# Fitting a nanobody to a response regulator receiver

A leucine sits on a helix of the response regulator receiver from Rhodomicrobium, with hydrophobic neighbours around it and acidic residues farther along. This surface is the target for a 113-residue nanobody. All the structures and binding effects that follow are computed predictions, and none has been measured.

Target sequence: MRASLPTEPASERDDLKAENPIEGVRVFFVEDEVLVAMLMEDFLEELGCVVAASAHRVGAALQKIEQVKFDVAVLDINVAGETVTPVAEELERRSIPFIFASGYCGNVLDDRFAGRPLLIKPFGQADLAAALLKALAKPAE

Starting nanobody: QVQLQESGGGLVQAGGSLRLSCAASGNISSILVMGWYRQAPGKEREFVAAIRITGRTKYADSVKGRFTISRDNAKNTVYLQMNSLKPEDTAVYYCASESPEYWGQGTQVTVSS

Predicted complex (target, then binder):
């Protein structure tokens, strides 16, 4: 169903729970470091998202894309010494939105992905939510 | 800034036990995830165990049932109790955290048959 332009309601406590625009969004993420993956799971759960799947390697990620339904992906740029480029290309072919996550220096893969949202580690829940929402608003660019 | 220092490593017979400690120079009560990795000679570093600020834990399949991770925020310390040790547990064990990210220098554990 198309998103409408909701007016901010008067009851803030109940409305905050009902106004979570990312509630139920199915997220796939690629991350090779287990502690970071655990943190990502916690952030997504606290945001009300569903962790649809995750992968620790580029090859496994490509398999999961074929097997699991999800709405958006979070891709670490460097996964166990490999670039995440094949995963990003497959998601583009399927018109599935995604964002990148990167270490302190914030490198992007190449110019064709320059329009995708980029999260610089370390990031918080609010930064993650904003990036996911941005990706979902412009899925095929 | 927090510094992590491992201790408690050493030489132990197969079937024995060791308790590793990871002492932090600062308060760990706001560190969201802490845990242990290990690296054996010629192998890649691998995950062992982690504990969230909530107390929820995760273990590698190879150590589940034998190792127990815990954290004591009052002592700014994370522990790894290692029971029923096997020669394949021989490695340098590293304490690590995430949010924020810190790493220790490592402590050697050697399990002789």
């Amino acid at each position: 169903m198309r998103a409408s332009l909701p007016t901010e309601p008067a009851s803030e406590r109940d409305d905050l729970k009902a106004e979570n625009p990312i509630e139920g969004v199915r997220v796939f993420f690629v991350e090779d470091e287990v502690l970071v993956a655990m943190l990502m799971e916690d952030f997504l759960e606290e945001l009300g998202c569903v962790v649809a799947a995750s992968a620790h390697r580029v090859g496994a990620a490509l398999q999961k894309i074929e097997q699991v339904k999800f709405d958006v992906a979070v891709l670490d740029i460097n996964v166990a010494g490999e670039t995440v480029t094949p995963v990003a290309e497959e998601l583009e072919r399927r018109s599935i939105p995604f964002i990148f996550a990167s270490g302190y220096c914030g490198n992007v893969l190449d110019d064709r992905f320059a329009g995708r949202p980029l999260l610089i580690k370390p990031f918080g829940q609010a930064d993650l939510a904003a990036a996911l929402l941005k990706a979902l608003a412009k899925p095929a660019e | 800034q927090v510094q992590l220092q491992e201790s408690g490593g050493g030489l132990v017979q197969a079937g024995g036990s060791l308790r590793l400690s990871c002492a932090a120079s600062g308060n760990i009560s706001s560190i969201l995830v802490m845990g242990w990795y290990r690296q054996a000679p010629g192998k890649e570093r691998e995950f062992v165990a982690a504990i969230r600020i909530t107390g929820r834990t995760k273990y590698a399949d190879s150590v589940k049932g034998r190792f127990t991770i815990s954290r004591d925020n009052a002592k700014n310390t994370v522990y790894l109790q290692m029971n029923s040790l096997k020669p394949e547990d021989t490695a340098v064990y590293y304490c690590a955290s995430e949010s924020p990210e810190y790493w220790g220098q490592g402590t050697q554990v050697t399990v002789s048959s």

Numbering is sequential along each chain, without an antibody scheme. That leucine is target L35, and it initially meets binder V33, Y37 and E98. Each step mutates the parent sequence, meaning the best binder so far, and is compared with it.

## The hydrophobic face of the helix

Which direction does predicted binding move with L32I+K58D? Downward. In the parent, binder L32 in CDR1 rests against target L39 and F43, while K58 in CDR2 lies along target V34 and M38. The variant has no reliable pose, so its contacts are unknown. Isoleucine branches closer to the backbone than leucine, and aspartate replaces lysine's long carbon chain with a short acid. Either could spoil the fit, and the parent stays.

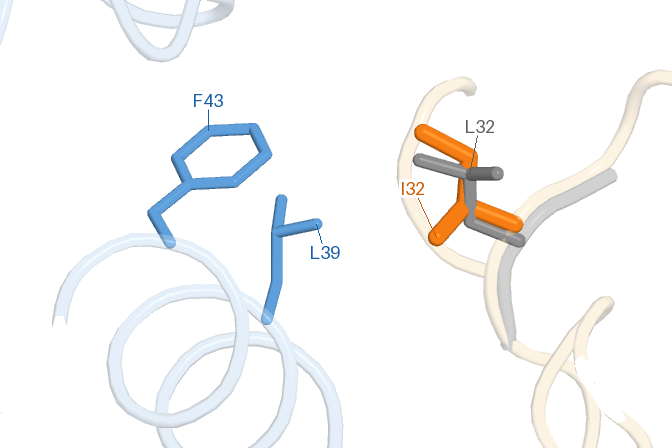
L32I beside target L39 and F43, with the old side chain gray, the new one orange and target residues blue. Dashes in these pictures mark polar contacts in a single prediction; the text follows the consensus of the predictions, so the two can differ.

If K58V+E98F went into the binder, would the modelled complex be more or less stable? Much less stable. Binder E98 in CDR3 originally touches target L35 and V36, and the variant cannot be placed with confidence. A hydrophobic residue seems reasonable there, but a rigid ring may be too bulky. Valine may also fall short of the surface K58 covers. Neither mutation is kept.

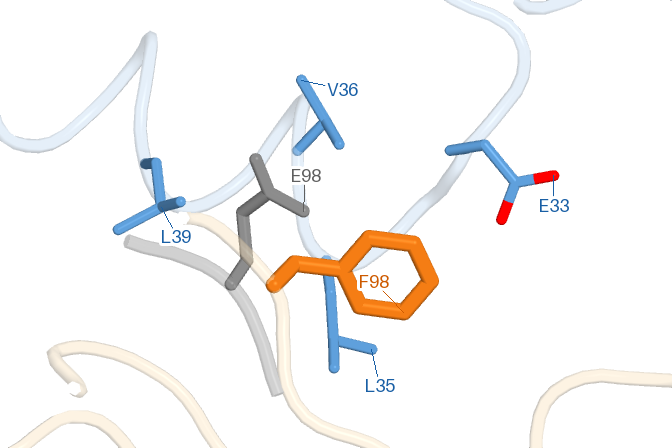
E98F with target E33, L35, V36 and L39.

How does S29I+E98V compare with the parent sequence? It is predicted to outperform it by a wide margin. Binder S29 in CDR1 has no lasting contact, whereas I29 reaches P122 and F123 in a target loop. V98 keeps the contacts with target L35 and V36 and adds L39. Binder F47 and A50 also gain target L35, and P100 meets target K121, although S99 loses L39.

Valine plausibly covers this greasy patch without the cost of burying a charge, while isoleucine extends the interface. Their shares of the gain cannot be separated, and both are carried forward.

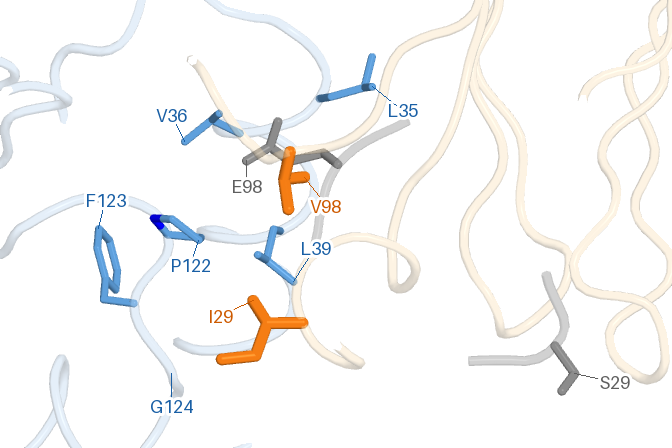
E98V and S29I with target L35, V36, L39, P122, F123 and G124.

## Around target L35

Does the A96L variant enhance predicted binding? No, it reduces it sharply. Binder A96, at the base of CDR3, only grazes target L35, and with leucine there no dependable pose emerges. A faint contact need not mean spare room: the larger side chain probably crowds the target or the binder's own residues. Alanine stays.

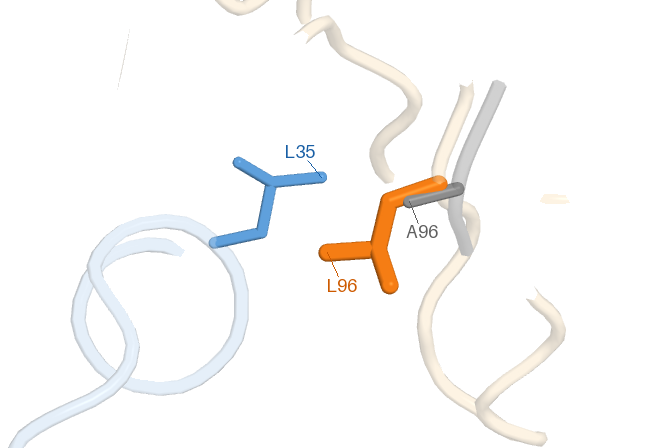
A96L next to target L35.

Would G35N tighten or loosen the modelled grip on the target? Loosen it, and greatly. Binder G35, at the end of CDR1, also just brushes target L35, and the variant's placement is uncertain. Glycine likely leaves space for the target leucine, which asparagine would fill with a polar amide. The parent is unchanged.

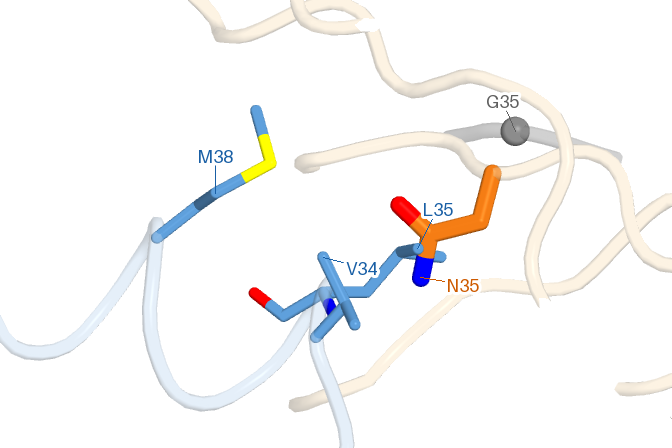
G35N laid onto the earlier design's pose, with target V34, L35 and M38.

## The acidic edge and its neighbours

Which way does predicted binding move with I29Q+R52W? Steeply downward. In the parent, binder I29 lies against target P122 and F123. R52 in CDR2 lies against target M38 and D42 and forms salt bridges with E41 and D42. The variant yields no trustworthy pose. Glutamine makes a hydrophobic contact polar, and tryptophan puts a broad, uncharged ring beside the acids. Either could be responsible, and both are dropped.

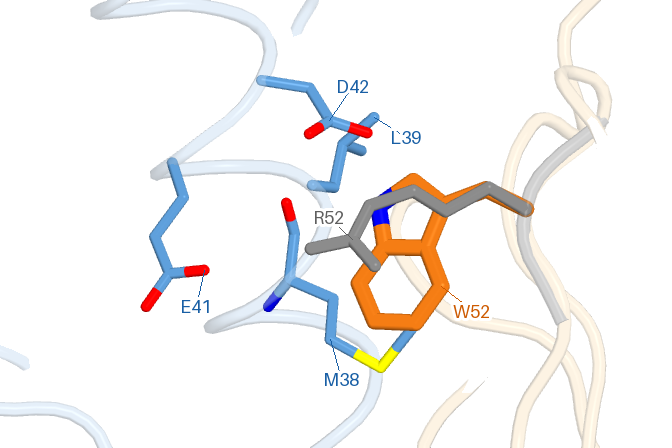
R52W laid onto the earlier design's pose, with target M38, L39, E41 and D42.

With V33G+P100R, would the computed complex be more or less stable? Far less stable. Binder V33 in CDR1 spans target L35, M38 and L39, and P100 in CDR3 touches target K121. The new arrangement cannot be modelled reliably. Glycine presumably leaves a hollow at the centre of the interface, while arginine could bring a positive charge near the target lysine. The parent stands.

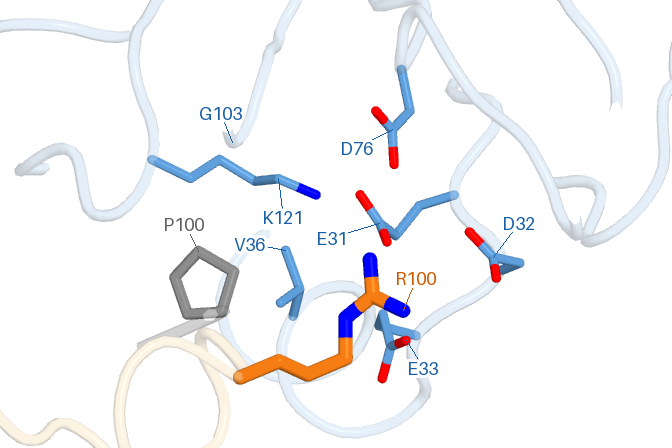
P100R laid onto the earlier design's pose, with nearby target residues including E33, V36 and K121.

How does R52T+S99F fare against the parent sequence? It is predicted to outperform it. Binder T52 gives up arginine's salt bridges but still touches target M38 and D42, now with a hydrogen bond to D42. In CDR3, S99 has no steady contact, whereas F99 settles among target V36, L39, K121, P122 and F123. Binder R56 regains a salt bridge with target E45 that it had in the starting design, and P100 leaves K121.

The ring appears to fill the space between helix and loop, while threonine supplies a compact partner for the acid. Neither is tested alone, and both join the parent.

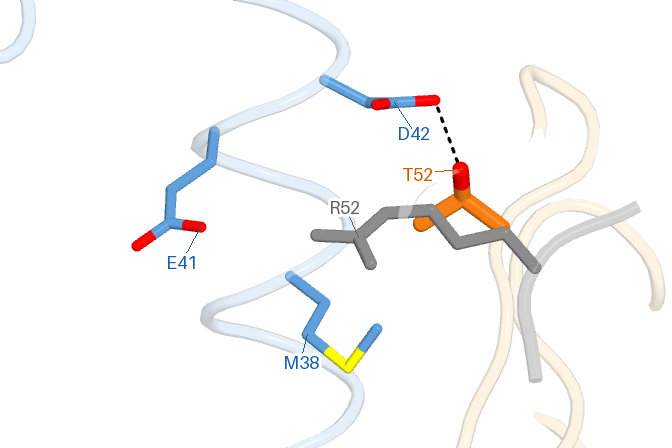
R52T with target M38, E41 and D42.

Does V33I+I51P enhance predicted binding? No, it reduces it. Binder I33 keeps target L35 and M38 but loses L39, as does binder V98. Position 51 in CDR2 only skims target M38, whether it is isoleucine or proline. The extra carbon at 33 may push the surfaces out of register, or proline may distort the CDR2 backbone. The pair is set aside.

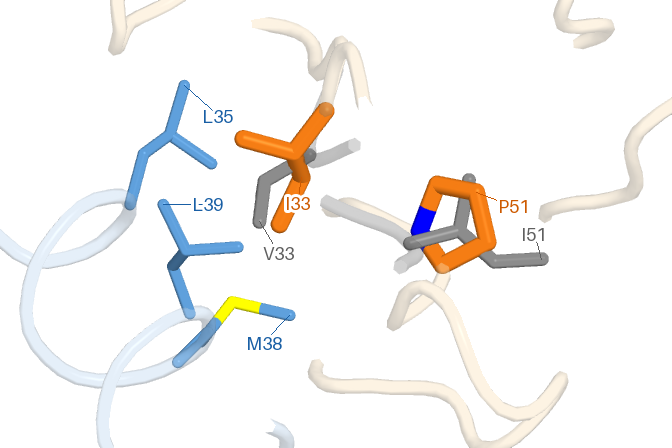
V33I and I51P with target L35, M38 and L39.

Would V33A+T52E tighten or loosen the predicted grip? Loosen it considerably. Binder A33 retains target L39 but no longer reaches L35 or M38. E52 touches target M38, L39 and D42, but the hydrogen bond is gone and its negative charge sits close to that of D42. Thinner packing and repulsion probably both contribute, so V33 and T52 remain.

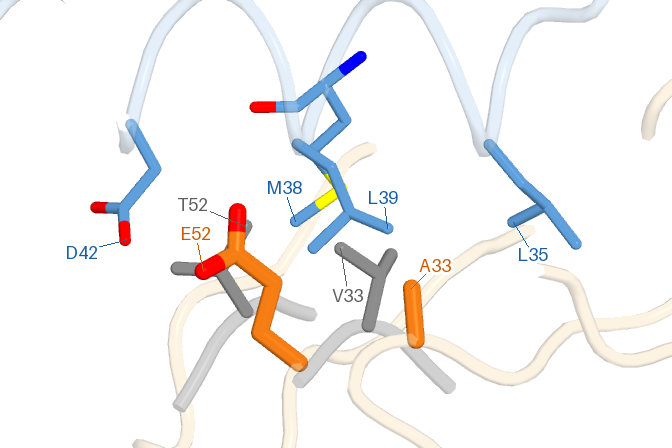
T52E and V33A with target L35, M38, L39 and D42.

## CDR3 and the target loops

Where does predicted binding go with A96Y+F99I? A long way down. Binder Y96 makes fuller contact with target L35 than alanine does and forms a hydrogen bond to target E33. I99, however, keeps only L39 and P122 from the ring's contacts. Binder V33 also loses target M38, and V98 loses L39. The new hydrogen bond apparently cannot offset the poorer packing, which may stem from added bulk at 96, reduced reach at 99 or both. The parent is retained.

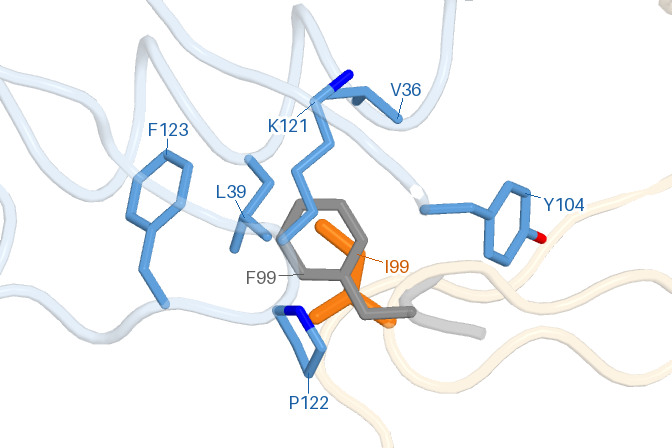
F99I with target V36, L39, Y104, K121, P122 and F123.

If A50R+P100A went in, would the modelled complex be more or less stable? Markedly less stable. In the parent, binder A50 in CDR2 sits against target M38, and P100 now touches target Y104. The variant has no well-defined pose. Arginine may be too long and too polar for alanine's place, and removing proline may change the shape of CDR3. Neither mutation goes forward.

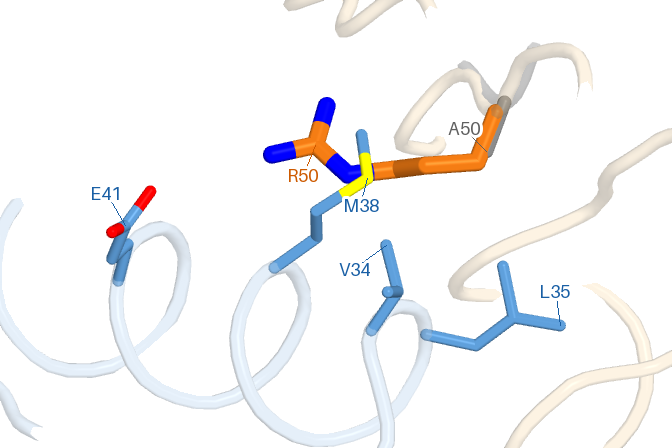
A50R laid onto the earlier design's pose, with target V34, L35, M38 and E41.

How does K58L+F99Y measure up to the parent sequence? It is predicted to roughly match it. Binder L58 keeps target M38 but loses V34. Y99 holds target V36, K121 and P122 while losing L39 and F123. The contacts alone do not explain the even result. Leucine may stand in for lysine's carbon chain and tyrosine for phenylalanine, or their effects may cancel. With no clear gain, the parent stays.

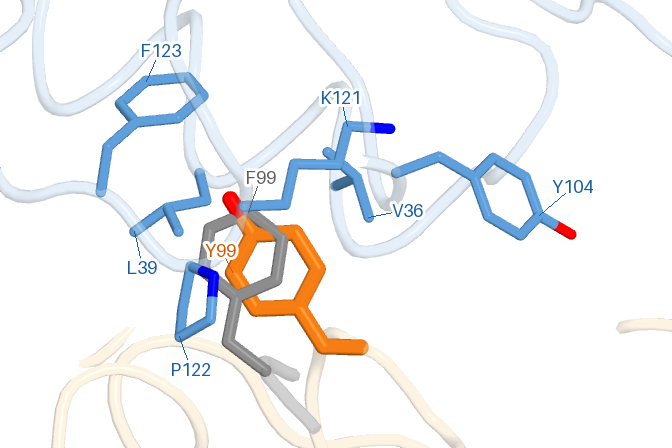
F99Y with target V36, L39, Y104, K121, P122 and F123.

Does the T52P+F99L variant enhance computed binding? No, it reduces it. Binder P52 keeps target M38 but has no hydroxyl to offer D42, and that contact disappears, along with the salt bridge from binder R56 to D42. L99 makes only a glancing contact with target P122. Together with the isoleucine and tyrosine variants, this suggests that position 99 needs a flat ring, although the change at 52 clouds the comparison. Both mutations are discarded.

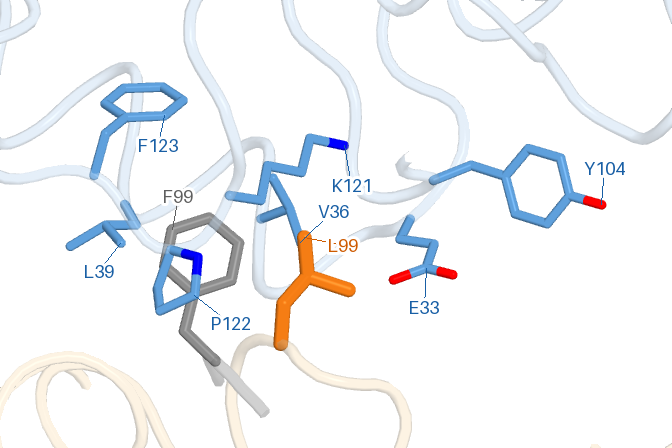
F99L with nearby target residues including V36, L39, K121, P122 and F123.

Would P100F tighten or loosen the predicted grip? Tighten it. Binder P100 touches target Y104, whereas F100 has no persistent target contact, so the contacts do not account for the gain. An effect on the conformation of CDR3 is possible, but only as a guess. The mutation is kept.

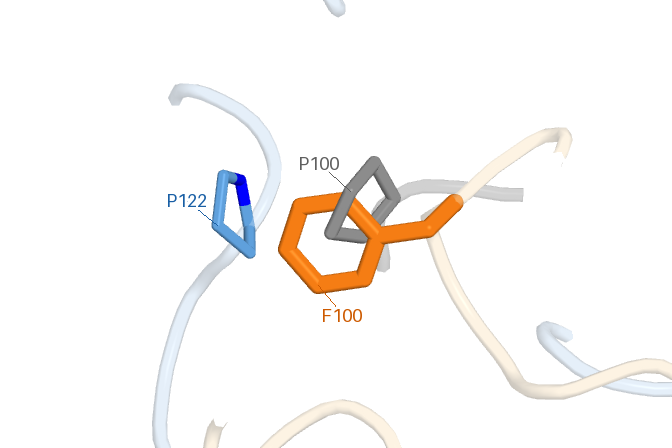
P100F near target P122, with the old binder laid onto the new pose.

## What this target wants

The best design overall carries S29I+R52T+E98V+S99F+P100F. It is predicted to bind far better than the start, and its interface is modelled with confidence.

Final nanobody: QVQLQESGGGLVQAGGSLRLSCAASGNIISILVMGWYRQAPGKEREFVAAITITGRTKYADSVKGRFTISRDNAKNTVYLQMNSLKPEDTAVYYCASVFFEYWGQGTQVTVSS

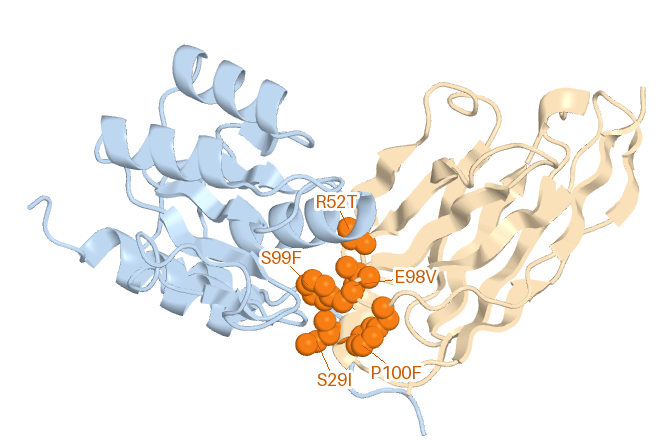
The whole final complex, with the target pale blue, the binder pale orange and side chains that differ from the start as orange spheres.

The predictions favor closely sized hydrophobic side chains over target V34, L35, V36, M38 and L39. Binder V33 and V98 form the centre, surrounded by L32, Y37, F47, A50 and the carbon chain of K58. An aromatic ring at binder 99 links the helix to target K121, P122 and F123. I29 and F100 accompany predicted gains, though neither holds a steady contact in the final model.

At the acidic edge, the predictions favor hydrogen bond donors and positive charge: binder T52 and T54 bond to target D42, and R56 pairs with D42 and E45. Binder E101 remains close to the like charge of target E33, and no step tests it.

The clearest things to avoid are larger side chains at binder G35 and A96, each unfavorable in a single mutation. With less certainty, because the mutations come in pairs, the predictions also disfavor resizing V33, enlarging A50, losing the ring at 99 and placing an acid beside target D42.